An antibody aimed at this site on a PemK/MazF family toxin, from a type II toxin-antitoxin system of Bacilli, has to satisfy two kinds of chemistry at once. Exposed leucine, valine and proline side chains offer nonpolar surface to bury, but they lie among charges and backbone groups that need new partners once water is displaced.

The target sequence is: MKVSKGEVFNCVIGENLGHEQCDTRPVVVISSSFINCRTSTILVAPLSTNVVKKTIIKNGREREVLRFSTQVLLRPNEYNFLSAESVVKLDQLKTVSKDRLLAKLGNLDISTIKFLDKKICQYLDIE

The starting Fv, with its VH and VL chains, is: VH: QVQLVQSGAEVKKPGSSVKVSCKASGYTSDRAIVSWVRQAPGQGLEWIGGILIIADLINYNAKFQGRVTITVDKSTTTAYMELSSLRSEDTAVYFCARIEYGEEREENEVWGQGTTVTVSS VL: DIQMTQSPSSLSASVGDRVTITCKASQSIMFNLAWYQQKPGKAPKFLIYAISNRASGVPDRFSGSGSGTDFTLTISSLQPEDFATYFCQQLSKSPWTFGQGTKLEIK

Backbone model:
């Protein structure tokens, strides 16, 4: 199975052992195609429809932004596989086996992928 | 087309076990989940558990944890559900359902015909 | 566990009517919501997956919509063969719970 950076898959997340609850949710592939083709596992970030916003004041005006700086907003008018506003949760990066990947849902565009990378670098304190 | 054929009806005594089989015939996908669902007489649908076949990942409804075992024989494309320590409340029709994932956003789901399990003394 | 609550529990409608059945989740589910039709003595039939996608062979009069916790199955022009019980199911978090069902009776 070929898996590329920026692809979105429905995915089984979590452990069955010890009666841990398993989730099935969309994930964005974060790891590069070079790594993905050489390993059985990949790095992913989960999507969530639990979108939390806050109001800030910038230049004397109120603005609505995501509450968590480790999240990236995706809108359904930009991605037809989304039924609602969603966030990519970069504070929940996880390594998963490719065998956990179910249906491919779509692709993020290149500008969104670059923005995810920038956010990951900020999260990891890398220039 | 995938078709699912389940084993025949069973009458069991309380405290015994039952093992229901679910054989897939026709072309099958590598990426499939088999779910087990039961329906007591006049009642709704209750999910028992499921298995992601390629990864051998099994999930059970906590209600049945410790009493249920789900297995797959990949050589015969047959899934099994074994329920132990049977009680009268376990009297139901037991269904298997197979979800297959195709290319880009395709899903297909088929159900077996059901297996009636009657638990009576 | 995520509880799925369907409304109404039963309804009667005439051929040609537009019918709406709702399903409410006790917490947000994302994409993994399915709808099933079940006729007496039969296995459930797969209708809708991922909220809004019709399964192969399902007539265009069936449609699904919704997001977050609130989901709807719509039959745009009811036919005599649509007499059945309808179930929603979430496949997001284990256990993959069903709604209690909605019995649709044709007048």
């Amino acid at each position: 199975m070929k898996v590329s950076k920026g692809e979105v898959f429905n995915c089984v997340i979590g452990e069955n052992l010890g009666h841990e609850q398993c989730d099935t949710r969309p994930v964005v592939v974060i790891s590069s195609s070079f790594i993905n083709c050489r390993t059985s596992t990949i790095l992913v970030a989960p999507l969530s429809t639990n979108v939390v916003k806050k109001t800030i004041i910038k230049n004397g005006r109120e603005r609505e932004v995501l509450r968590f700086s480790t999240q990236v907003l995706l809108r359904p008018n930009e991605y037809n596989f989304l039924s609602a506003e969603s966030v990519v949760k970069l504070d929940q990066l996880k390594t998963v086996s490719k065998d956990r990947l179910l249906a491919k849902l779509g692709n993020l565009d290149i500008s969104t992928i670059k923005f995810l990378d920038k956010k990951i670098c900020q999260y990891l304190d890398i220039e | 087309q995938v078709q699912l054929v389940q084993s025949g009806a069973e009458v069991k005594k309380p405290g015994s076990s039952v093992k229901v089989s679910c054989k897939a015939s026709g072309y099958t996908s590598d990426r499939a989940i088999v779910s087990w669902v039961r329906q007591a007489p006049g009642q709704g649908l209750e999910w028992i558990g499921g298995i992601l076949i390629i990864a051998d990942l099994i999930n059970y409804n906590a209600k049945f944890q410790g009493r249920v075992t789900i297995t797959v024989d990949k050589s015969t494309t047959t899934a099994y559900m074994e329920l132990s320590s049977l009680r009268s409340e376990d009297t139901a029709v037991y269904f298997c359902a197979r979800i297959e994932y195709g290319e880009e956003r395709e899903e297909n789901e088929v159900w077996g015909q059901g297996t009636t399990v009657t638990v009576s003394s | 566990d995520i509880q799925m609550t369907q409304s109404p529990s039963s309804l009667s409608a005439s051929v040609g009517d537009r019918v709406t059945i709702t399903c409410k989740a006790s917490q947000s589910i994302m994409f993994n919501l399915a709808w099933y039709q079940q006729k007496p003595g039969k296995a459930p039939k797969f209708l809708i997956y991922a909220i809004s996608n019709r399964a192969s062979g399902v007539p265009d009069r069936f449609s699904g919509s919704g997001s977050g916790t609130d989901f709807t199955l719509t039959i745009s022009s009811l036919q005599p063969e649509d007499f059945a019980t309808y179930f929603c199911q979430q496949l997001s978090k284990s256990p993959w719970t069903f709604g209690q069902g909605t019995k649709l009776e044709i007048k």

All structures and binding effects described here are predicted by computation, not measured. Numbering is sequential along each chain; antibody residues carry VH or VL, and bare residue names belong to the toxin.

Initially, VH covers M1, D99 and the stretch from L102 to L105. VL lays CDR-L1 against P26 and L47 to T49, and runs CDR-L3 alongside Q21 to T24. Each candidate is made from the best design so far and compared with it.

The first candidate combines VH I33M with VL M30R, and the modelled interface deteriorates sharply. VH I33 in CDR-H1 rests on L102, and VL M30 in CDR-L1 covers P26, L47, S48 and T49. The mutant cannot be placed reliably, so its contacts are unknown. Burying a charge beside proline and leucine could be costly, but either mutation may be responsible.

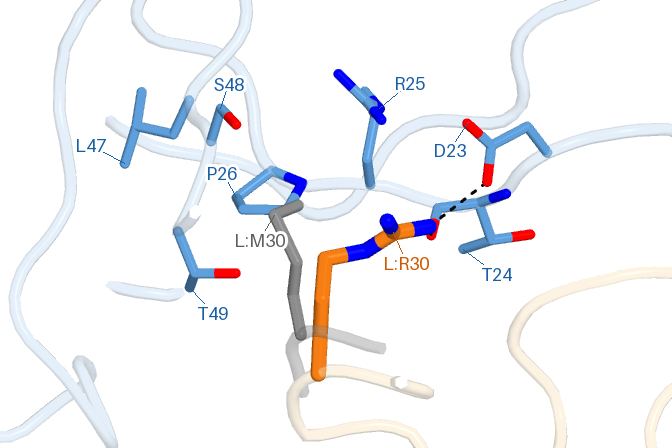
VL M30R near target P26, L47, S48 and T49, with the old side chain in gray, the new one in orange and target residues in blue. The close-ups each come from a single predicted structure, whose polar contacts are dashed; the discussion ignores those that don't recur across predictions.

VL S94L, in CDR-L3, is predicted to be harmful. The serine uses its main chain to hydrogen-bond with Q21 and the backbone of C22. Leucine could in principle do the same, so its bulk may be what disturbs this close approach, though there is no dependable mutant structure to check.

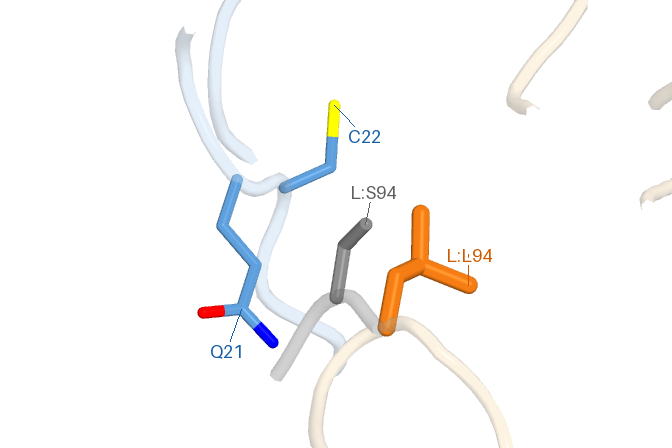
VL S94L beside target Q21 and C22.

With VL M30F and VL L91R, the modelled interface improves greatly, and both mutations are carried forward. The phenylalanine keeps the methionine's contacts with P26 and L47 to T49, adds R25, and hydrogen-bonds to S83 through its main chain. A broad, rigid ring plausibly fills this patch better than a flexible chain. VL position 91, in CDR-L3, only grazes T24 with either residue, although an indirect contribution remains possible. Elsewhere, the VL S92 hydroxyl finds the T24 backbone, while VH R105 leaves F81.

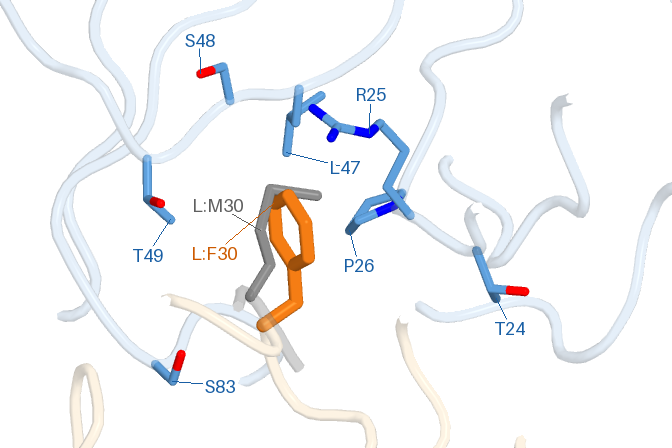
VL M30F among target R25, P26, L47, S48, T49 and S83.

VH Y101F, in CDR-H3, is predicted to be tolerated, with no real gain, and is not kept. Tyrosine lies against L102 and A103, whereas phenylalanine here touches just L102. The ring appears to do the useful work, with little help from the hydroxyl.

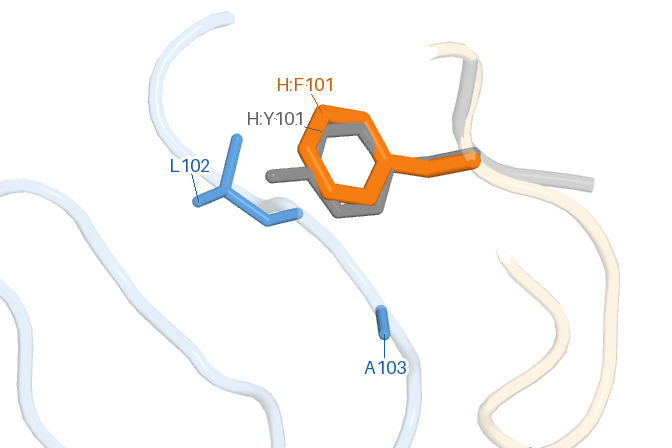
VH Y101F next to target L102 and A103.

Pairing VH Y101R with VL S92D is predicted to be severely damaging. The first removes the ring from L102 and A103; the second puts a carboxylate where the CDR-L3 serine bonds to the T24 backbone. No trustworthy arrangement of the complex emerges. Both mutations bring charge into close contacts, where shedding water may cost more than it repays.

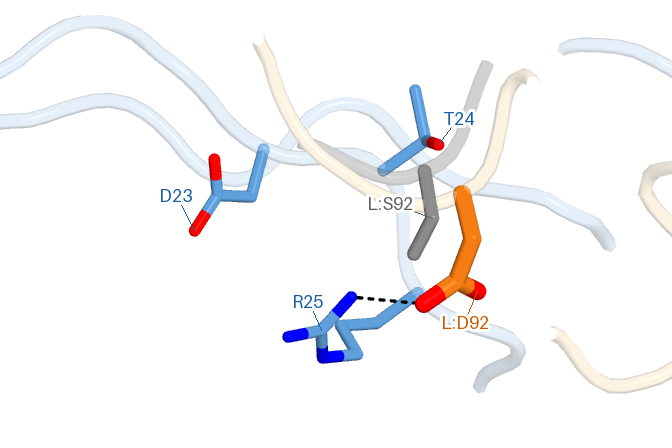
VL S92D alongside target D23, T24 and R25.

The modelled interface also deteriorates markedly with VH R31T and VH I58L. In CDR-H1, the arginine's contact with M1 gives way to a threonine contact with L102. In CDR-H2, the isoleucine has no lasting partner and the leucine merely brushes G18. Losing the arginine's reach is a plausible cause, but an altered CDR-H2 shape cannot be excluded.

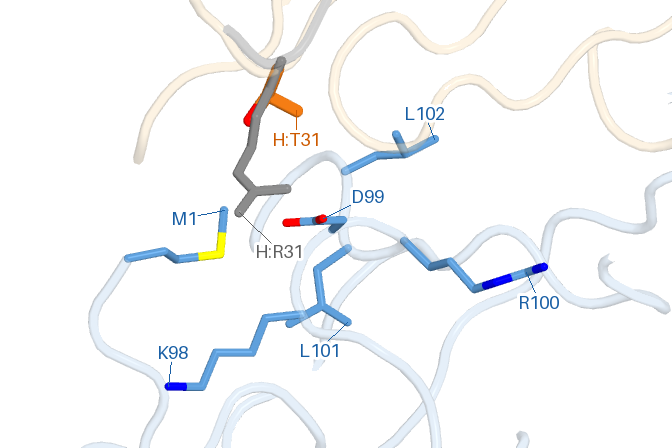
VH R31T with target M1 and the stretch from K98 to L102.

VH N59D together with VL S92F is predicted to be very harmful. VH N59 in CDR-H2 leans on C22; the aspartate instead touches Q21 and hydrogen-bonds to the C22 backbone. VL F92 retains the main-chain bond to T24 and lies against T24 and R25, but lacks the serine's hydroxyl bond. The added contacts may not compensate for that loss, or for an acid placed near the acidic E20 and D23.

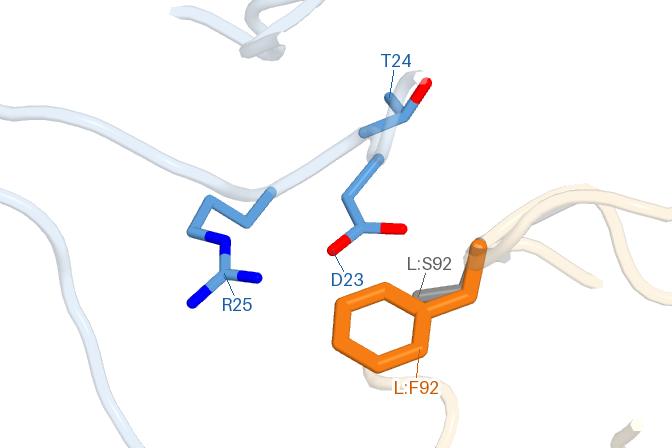
VL S92F beside target D23, T24 and R25.

A candidate carrying VH R31N and VL S92T is predicted to be highly damaging. Asparagine may be too short to replace the arginine against M1, while threonine keeps a hydroxyl but adds a methyl group that could crowd the pairing with T24. The mutant's placement is too uncertain to test either idea.

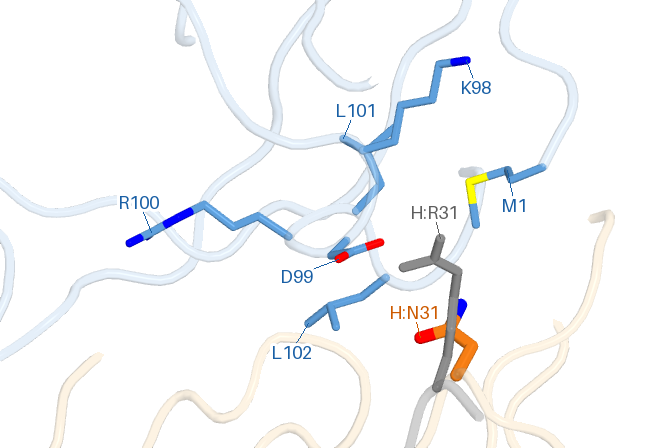
VH R31N near target M1, L101 and L102.

With VH R31Y alone, the modelled interface deteriorates steeply. The arginine that meets M1 is gone, and no reliable bound structure shows what the tyrosine does. This isolated change suggests that size is not enough here, and that flexibility, positive charge or the guanidinium's hydrogen-bond donors matter.

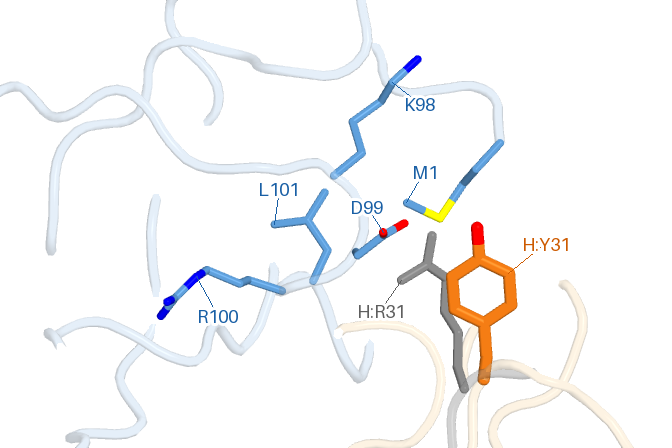
VH R31Y with target M1 and residues K98 to L101.

Combining VH N59I with VL F30D is predicted to be strongly harmful. Isoleucine touches C22 much as asparagine does. Aspartate, however, trades all of the ring's packing across R25, P26 and L47 to T49 for a hydrogen bond to T49, and the VL S92 hydroxyl loses T24. Uncovering that patch is the likelier cause, though the mutations are not separated.

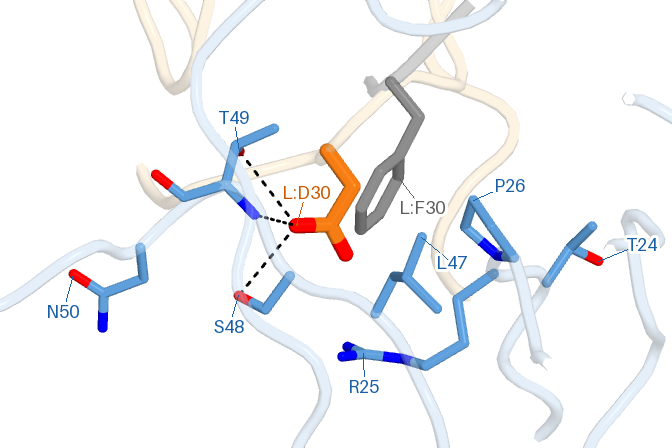
VL F30D among target R25, P26, L47, S48 and T49.

VH I54V with VL R91F makes the modelled interface deteriorate badly. The local contacts do not explain it: valine in CDR-H2 still meets D99, and VL position 91 still only skims T24. Farther away, VL F30 loses L47 and the VL S92 hydroxyl releases T24, hinting at a shift in the VL loops that cannot be pinned on either mutation.

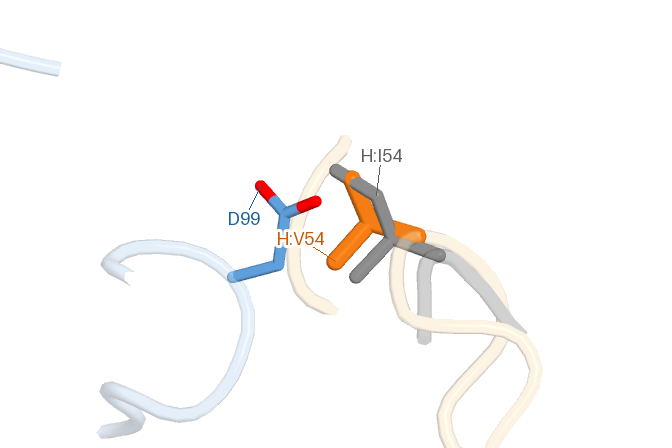
VH I54V beside target D99.

VH Y101F returns alongside VL F31Q, and the pair is predicted to be advantageous, so both enter the best design so far. VH F101 preserves the tyrosine's contacts with L102 and A103. In CDR-L1, VL F31 lies against N10, P26 and L105; glutamine gives up P26, keeps L105 and hydrogen-bonds to N10. Since VH Y101F alone makes little difference, the gain probably comes from giving the N10 amide a polar partner. VH E104 also gains a backbone bond to K104, VH Q65 reaches H19 and VL I51 meets S83, while VH L57 leaves V12.

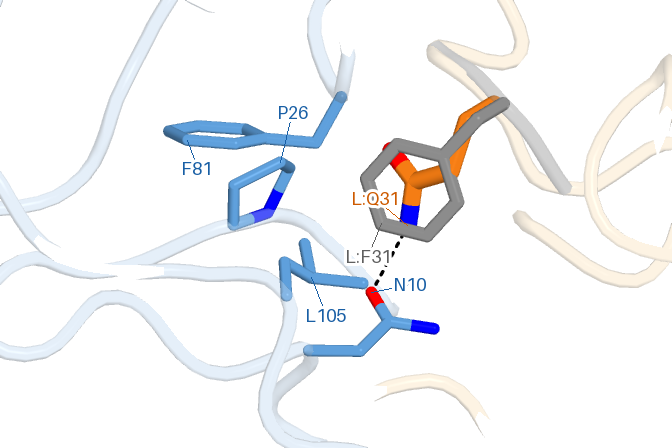
VL F31Q among target N10, P26, F81 and L105.

VH N59W is predicted to be helpful and is retained. Where asparagine touches only C22, the indole spreads over V12, E20, Q21 and C22, probably burying surface that the smaller residues tried here cannot span. The VL S94 hydroxyl now bonds to the C22 backbone, and VL K93 meets D23, albeit close to the like charge of R25. The newly acquired VH E104 backbone bond and VL I51 contact disappear.

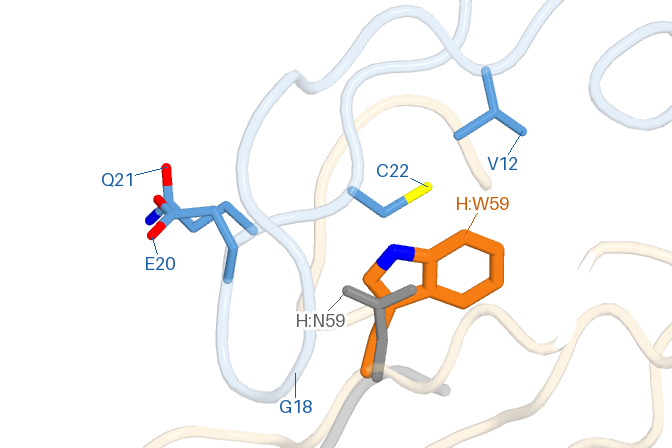
VH N59W with target V12, E20, Q21 and C22.

VL F30Q on its own is predicted to be very damaging. Glutamine keeps P26 and hydrogen-bonds to the L47 backbone, but abandons the rest of the ring's packing. The backbone bond from VL G68 to S83 goes too, as does the VL S92 hydroxyl bond to T24. The ring therefore seems both to cover its own patch and to hold neighbouring polar contacts in register.

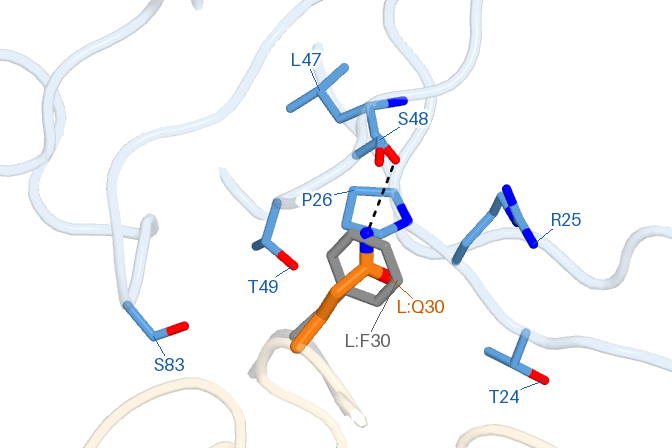
VL F30Q near target R25, P26, L47, T49 and S83.

When VL F30S is combined with VL K93F, the modelled interface deteriorates greatly. Of the ring's partners, serine reaches only P26, and the side-chain bonds from VL Q31 to N10 and VL S92 to T24 are lost. In CDR-L3, VL F93 keeps the lysine's contact with D23 and removes the positive charge near R25. Any relief is apparently outweighed, most plausibly by the missing CDR-L1 ring.

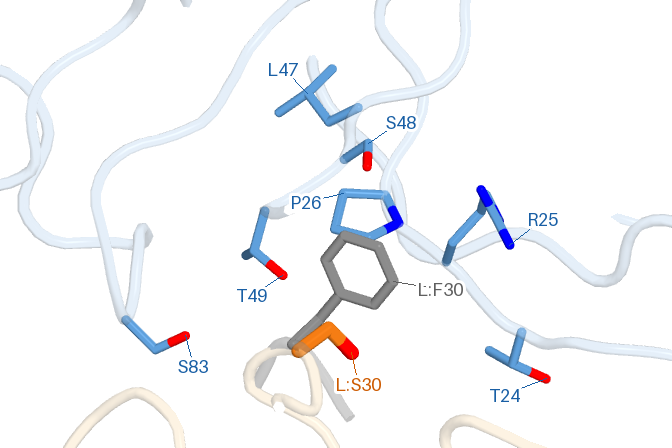
VL F30S among target R25, P26, L47, S48 and T49.

The best design overall carries VH N59W and VH Y101F with VL M30F, VL F31Q and VL L91R. Its modelled interface is greatly improved over the start and is predicted with confidence.

Its sequence is: VH: QVQLVQSGAEVKKPGSSVKVSCKASGYTSDRAIVSWVRQAPGQGLEWIGGILIIADLIWYNAKFQGRVTITVDKSTTTAYMELSSLRSEDTAVYFCARIEFGEEREENEVWGQGTTVTVSS VL: DIQMTQSPSSLSASVGDRVTITCKASQSIFQNLAWYQQKPGKAPKFLIYAISNRASGVPDRFSGSGSGTDFTLTISSLQPEDFATYFCQQRSKSPWTFGQGTKLEIK

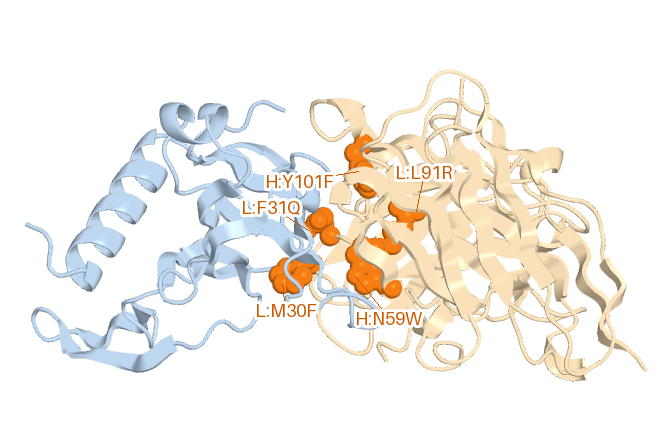
The whole final complex, with the target in pale blue, the binder in pale orange and side chains that differ from the start as orange spheres.

Against this toxin, the predictions favor broad aromatic side chains at two places: phenylalanine at VL 30, over R25, P26 and L47 to T49, and tryptophan at VH 59, over V12 and E20 to C22. Between them, they favor small serines at VL 92 and VL 94, whose main chains and hydroxyls bond to the backbone at T24 and C22. N10 appears to suit amide partners, supplied by VL Q31 and VL N32.

Around L102, the preferred cover is nonpolar, from VH I33, VH L52 and either tyrosine or phenylalanine at VH 101. Arginine is favored at VH 31, where in the final model it touches M1 and bonds to the backbone of L101 and L102. VH E104 forms a salt bridge with K104 and VH R105 pairs with that residue's backbone, although neither is tested by mutation. VL R91 is worth keeping, with its own contribution unresolved.

The predictions argue against small, polar or charged replacements at VL 30, tyrosine at VH 31 and extra bulk at VL 94. Less directly, they discourage replacing VL S92 or putting charge at VH 101. They favor a new hydrogen bond where it satisfies a polar target group and leaves most of the packing intact, but not where it costs a broad aromatic contact.